# Editing a minibinder against molybdenum cofactor guanylyltransferase

The target is molybdenum cofactor guanylyltransferase from Chitinophagaceae, possibly a single domain of it.

Target sequence: MQNLLGVILCGGESKRMGTDKGLIQQDGKTWAQIVANKIPALGLPVVISINDRQVEDYGRIFSSDHLVVDNVDINGPLRGLLTVHQSFPQSDILLLACDLIDMDTDTIQNLISVAKADENYEFYVYENHGLAEPFCAIYTSKGLKSVYDKALQHGLTQNSFQSVLANGKTKRIVLNNPDPFRNYNTMPGHHKF

Starting minibinder: MRTAFEANLENLRTKLERNGVGDEFPELLSEARRASGGQPQRQYRELKREVKRAVREARRRRR

Computed backbone of the complex, before any changes:
């Protein structure tokens, strides 16, 4: 494990107010703040991965010293992760989606401990009923360099998190308690008006 | 370790470099800094606009 960097994934295709989950407020904080605040408790640096359309809104919440803006010639869901890799090529990445507000530090710490105990893998993920959980996971710099180089050479031939994890050397940890991975897509704090 | 803001600026420099116009970066950065009054978000926004223009122009010349 080398220079482990926490990355809160907030970017991607978004519509105004109703689709940016990172900006949903709960108890005086945005979801992005709730999730990002879990990283310093682990003693890790943190950055927030955003797209160009989010710069003003997230700039009101986070210092520019923490905001990484999408900037790779690679389209699709990996754009944010690969921009962070391009920006910090010596860092392994602990990736968290901005909507994992129930994620706890014990679940993240166990992931880190597994990665430190066996450094022979490119990626480290939890698995729930045979499906990888890519949005609380460790992506090593070595593994991401391979993905990044292939994407540049072939354009967008590799464009999903599941395919990256399937094609790479991936350690899978069986998930015993799914509650930290709870998804709030249609639940509190998000109403259609 | 550099900040995310410094990395964002370097990513724009790399984009110019990949398109054969990396030598334009110092002047574009200086102009963006002056135009923004040193405000990081405005500086980034201005610089990115000019980088996009320069890259588009460079690609047009190679066709």

All structures and binding effects described here come from computer predictions, not laboratory measurements.

## Step 1: A to Y at position 7

What happens when this small residue in the binder's first helix becomes a large aromatic one?

Result: The variant is predicted to bind much more weakly. A7 rests against the target's S87 and F88, whereas with Y7 the binder cannot be placed reliably. The likely reason is that a snug fit for a methyl group leaves no room for a ring. The starting design remains the running best.

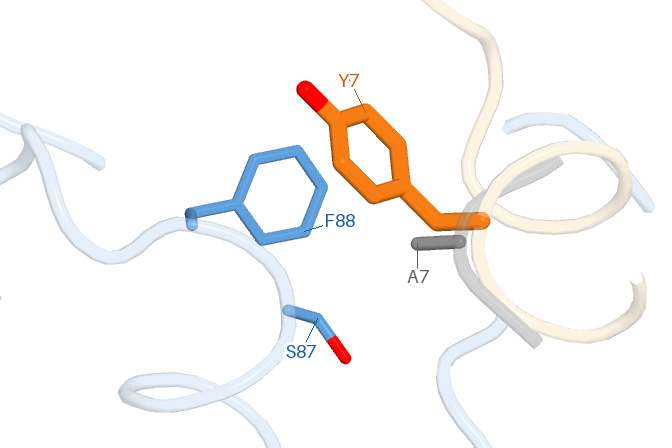
A to Y at position 7 near target S87 and F88, with the old side chain gray, the new one orange and target residues blue. These views use one predicted model apiece and draw its polar contacts as dashes; the description keeps to bonds found in a majority of the models.

## Step 2: R to L at position 59

Does it matter if a positive residue late in the binder's third helix turns hydrophobic?

Result: Predicted binding is about the same. Neither R59 nor L59 keeps up a contact with the target, which probably explains the indifference. The edit is not kept.

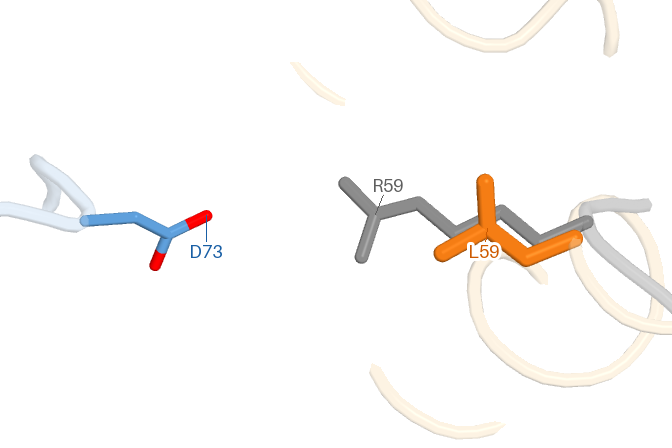
R to L at position 59, shown with target D73.

## Step 3: K to E at position 15

How does the binder respond to a charge reversal in its first helix?

Result: There is little change in predicted binding. K15 only grazes the target's N71 and D73, and E15 just brushes N71. Such marginal contacts seem to make the charge unimportant in this design, and K15 stays.

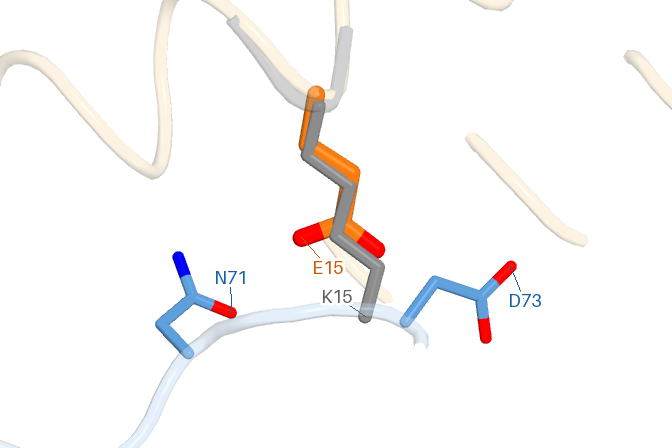
K to E at position 15, shown with target N71 and D73.

## Step 4: Q to T at position 41

What does a shorter, branched polar side chain do here in the third helix?

Result: The variant is expected to bind about as tightly as the running best. Q41 lies against the target's G59 and hydrogen-bonds to its backbone. T41 gives that up and leans on target V55, apparently an even trade. The edit is set aside.

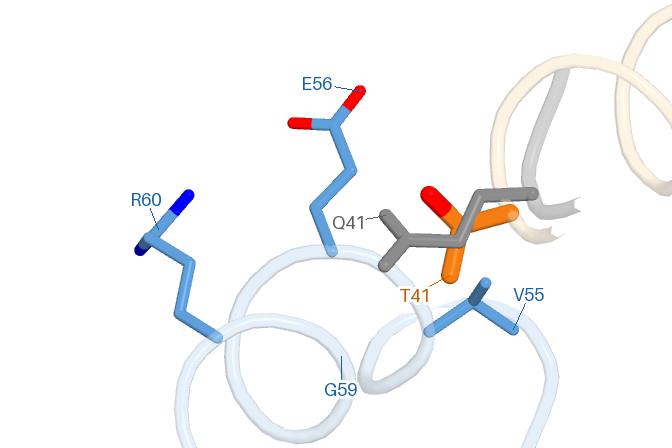
Q to T at position 41, shown with target V55, E56, G59 and R60.

## Step 5: F to H at position 5

How does a smaller, more polar ring fare near the start of the first helix?

Result: This design is predicted to bind more tightly and becomes the running best. Like F5, H5 sits against the target's S64 and shares a backbone-to-backbone hydrogen bond with it. Elsewhere, binder N11 loses a backbone hydrogen bond to target N71. The contacts do not explain the gain, though histidine may suit this polar loop better.

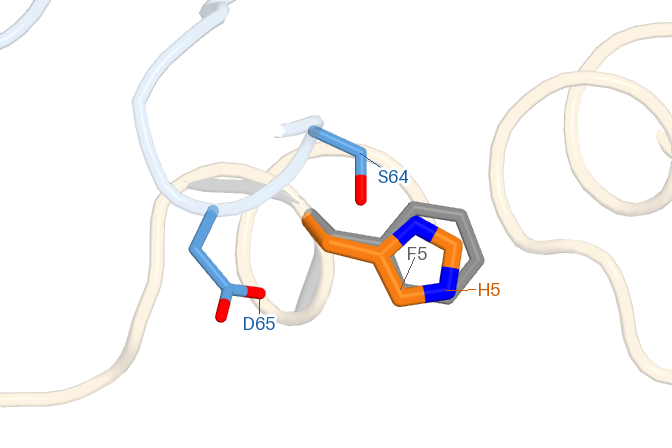
F to H at position 5, shown with target S64 and D65.

## Step 6: Q to L at position 41

What if this third-helix glutamine becomes a hydrophobic residue of similar size?

Result: Tighter binding is predicted, so L41 joins H5 in the running best. The contact and hydrogen bond with target G59 give way to packing against the target's V55 and S64. Threonine also reached V55 without benefit, which suggests that leucine's longer, nonpolar side chain covers this patch more fully.

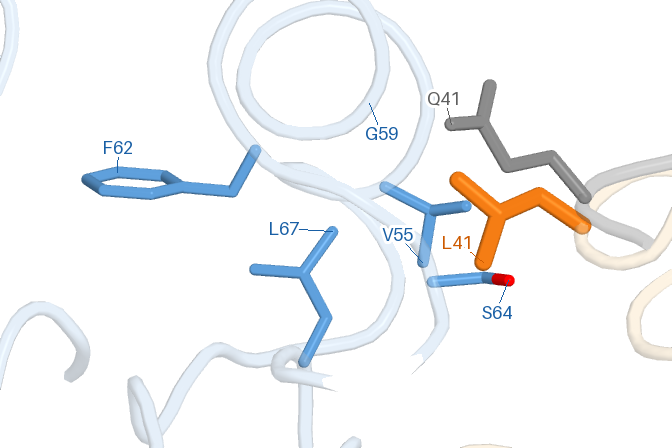
Q to L at position 41, shown with target V55, G59, F62, S64 and L67.

## Step 7: N to Y at position 11

What follows from replacing a compact amide with tyrosine midway along the first helix?

Result: The binder is predicted to bind far more weakly, and the edit is dropped. N11 touches the target's N71 and Q86 and hydrogen-bonds to Q86 and S87. Y11 engages only N71, through packing and a hydrogen bond to its backbone.

Binder P40 newly meets target S64, but binder R18 loses its hydrogen bond to target Y148, and binder K48 stops packing against target D52. The bulky ring probably breaks up the polar network and shifts the binder.

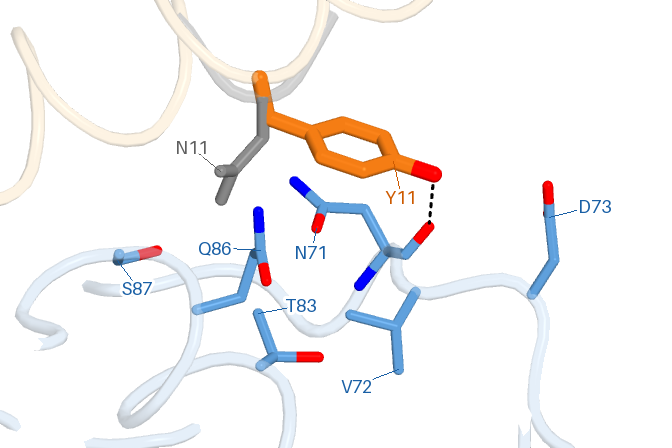
N to Y at position 11, shown with target N71, T83, Q86 and S87.

## Step 8: K to L at position 48

What is the effect of removing this positive charge from the third helix?

Result: Predicted binding holds roughly steady. K48 lies against the target's D52, forms a salt bridge with it and hydrogen-bonds to the backbone of target D70. L48 retains only the packing.

Meanwhile, binder N11 regains its backbone hydrogen bond to target N71, binder R18 and L41 pick up target L152 and L67 respectively, and binder A7 leaves target F88. Either these shifts offset the loss or the salt bridge contributes little. The running best keeps K48.

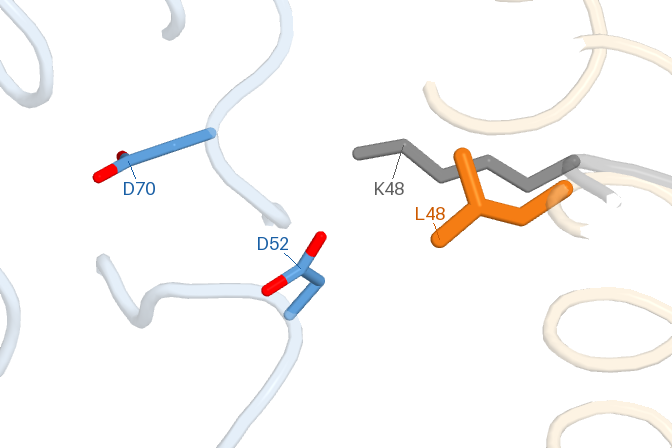
K to L at position 48, shown with target D52 and D70.

## Step 9: N to K at position 8

How does a long, positive side chain compare with asparagine at this first-helix position?

Result: Much weaker binding is predicted, and N8 stays. N8 rests on the target's V69 and hydrogen-bonds to the backbone of L67 and V69, both in a strand. With K8, no dependable binding arrangement emerges. A short amide can both donate and accept hydrogen bonds along a strand's edge, while lysine only donates and is probably too long.

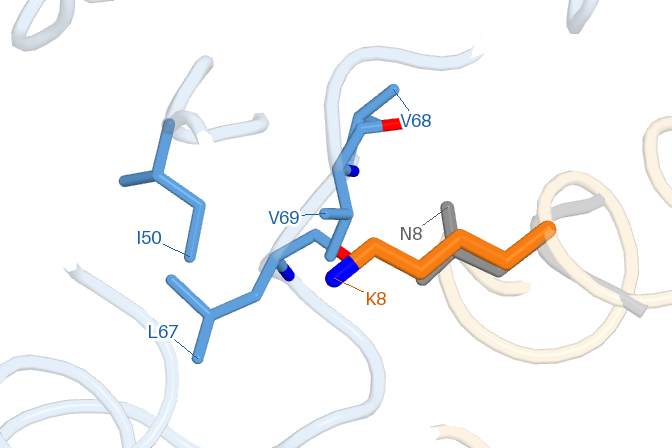
N to K at position 8, with the variant overlaid on the earlier design's pose, near target L67, V68 and V69.

## Step 10: A to L at position 4

What does extra hydrophobic bulk do at the start of the first helix?

Result: The variant is predicted to bind much more weakly and is discarded. A4 nestles against the target's H66, L67 and V68, and its backbone hydrogen-bonds to that of target D65. The L4 design has no trustworthy placement on the target. Leucine likely crowds a spot where the two backbones need to come close.

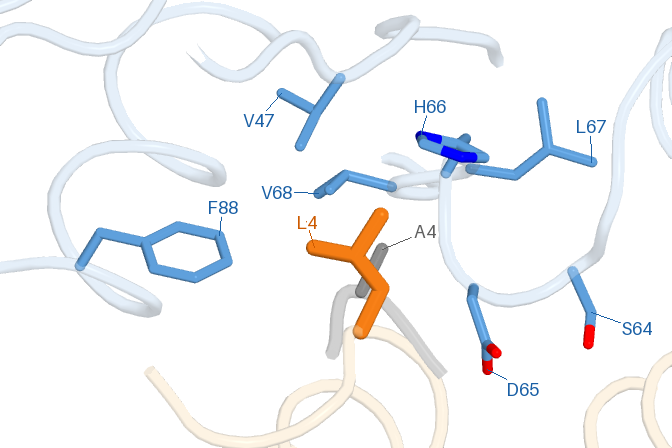
A to L at position 4, shown with target V47, D65, H66, L67, V68 and F88.

## Step 11: T to I at position 14

What comes of making this branched first-helix residue larger and nonpolar?

Result: The edit yields a design predicted to bind more tightly, and I14 is carried into the running best. T14 has no lasting contact with the target, but I14 reaches the target's Q86, and binder R18 gains a hydrogen bond to that same residue. Isoleucine plausibly covers the nonpolar part of the glutamine side chain and steadies it for hydrogen bonding.

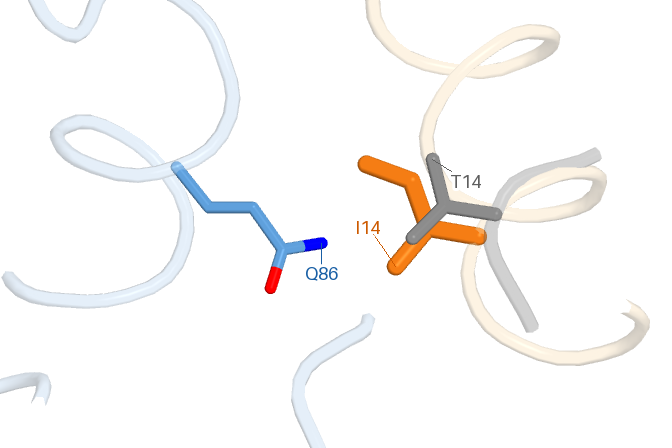
T to I at position 14, shown with target Q86.

## Step 12: E to N at position 10

Does neutralizing this negative charge in the first helix make a difference?

Result: Binding is predicted to be essentially unchanged. Neither E10 nor N10 has a persistent target contact. Binder A4 loses its packing against target V68, at no evident cost. The edit is not adopted.

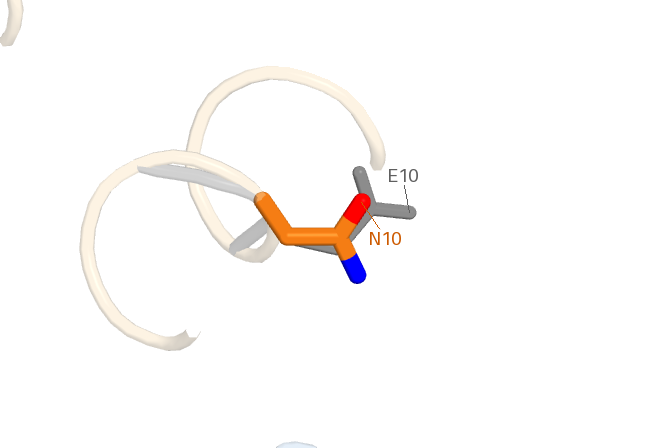
E to N at position 10, with no target residue near enough to draw.

## Step 13: N to E at position 11

What happens when this first-helix asparagine becomes a slightly longer, acidic residue?

Result: Predicted binding weakens sharply, so N11 is retained. E11 still touches the target's N71 and Q86, but the hydrogen bonds to Q86 and S87 disappear. Binder I14 also parts from Q86, and binder R18 loses its hydrogen bonds to target Q86 and Y148. Tyrosine forfeited the same N11 hydrogen bonds, suggesting that the site depends on asparagine's particular reach and bonding pattern.

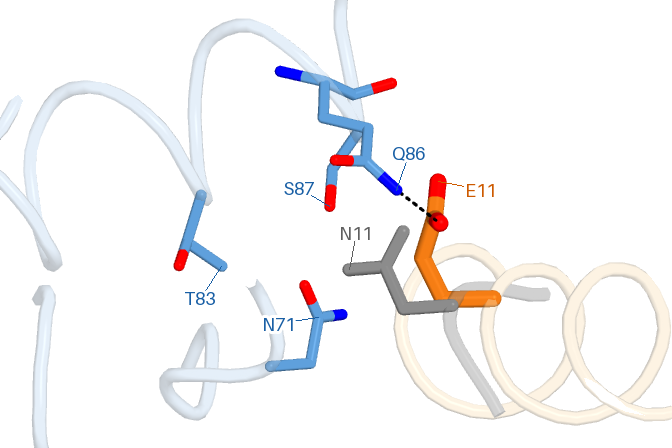
N to E at position 11, shown with target N71, T83, Q86 and S87.

## Step 14: K to R at position 48

How does exchanging one positive side chain for another in the third helix play out?

Result: The two designs are expected to bind about equally well, and K48 stays. R48 preserves the packing and salt bridge with target D52 but comes near the target's R79, a like charge. Binder M1 also loses touch with target P45 and F88. With leucine making little difference too, position 48 appears tolerant.

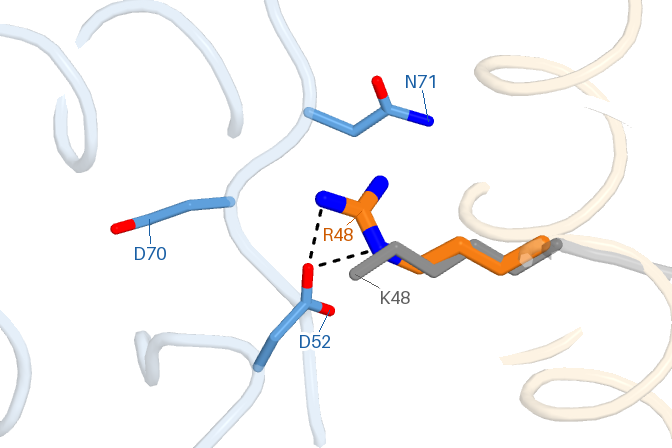
K to R at position 48, shown with target D52, D70 and N71.

## Step 15: A to I at position 4

What does a side chain that branches right beside the backbone do at the start of the first helix?

Result: This variant is predicted to bind far more weakly and is not kept. I4 retains alanine's packing against the target's D65, H66, L67 and V68 and adds V47 and F88, but the backbone hydrogen bond with D65 is gone. Binder M1 loses target P45 and F88, and binder R2 also loses F88. As with leucine, the bulk probably pushes this end of the binder out of position, despite the added contacts.

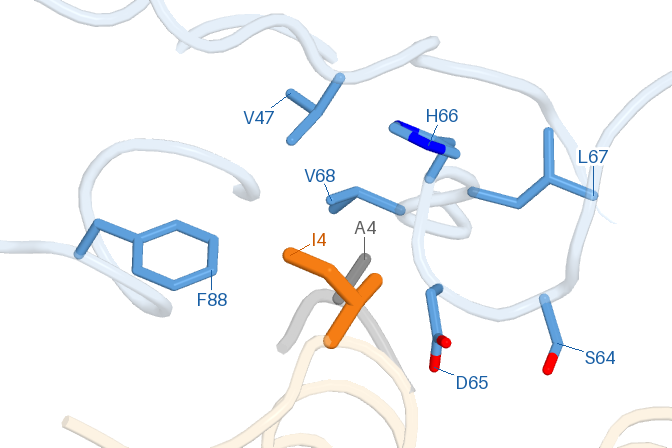
A to I at position 4, shown with target V47, D65, H66, L67, V68 and F88.

## The final design

The best design overall combines F to H at position 5, Q to L at position 41 and T to I at position 14. It is predicted to bind much more tightly than the starting design, with a confidently modelled interface.

Final sequence: MRTAHEANLENLRIKLERNGVGDEFPELLSEARRASGGQPLRQYRELKREVKRAVREARRRRR

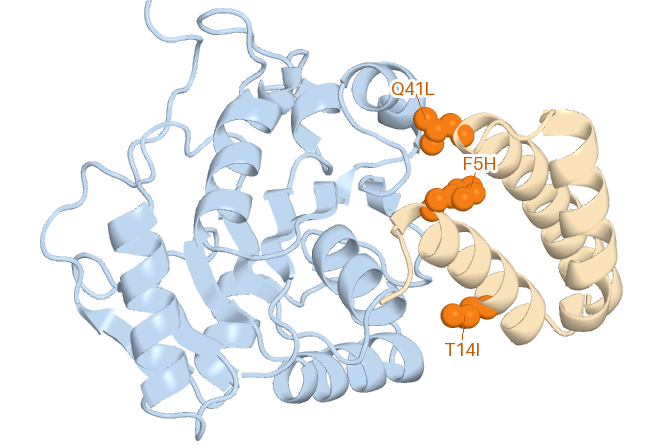
The final complex, with the target pale blue, the binder pale orange and the side chains that differ from the start as orange spheres.

## What this target wants from a binder

The predictions favor a closely fitted first helix. That means alanine at binder position 4, against target D65 to V68, and at position 7, against target S87 and F88. It also means asparagine at position 8, bonding to the backbone of target L67 and V69, and at position 11, bonding to target Q86 and S87.

Around this core, the predictions favor histidine over phenylalanine at position 5, and medium-sized hydrophobic residues at position 14, against target Q86, and position 41, against target V55 and S64. Binder M1, R2, T3, R18 and Y44 also contact the target but are not varied here.

Positions 10, 15, 48 and 59 tolerate the edits tried, although binder K15 forms a salt bridge with target D73 in the final model and is not retested there. The edits to avoid are added bulk at positions 4 and 7, and longer or charged replacements for the asparagines at 8 and 11.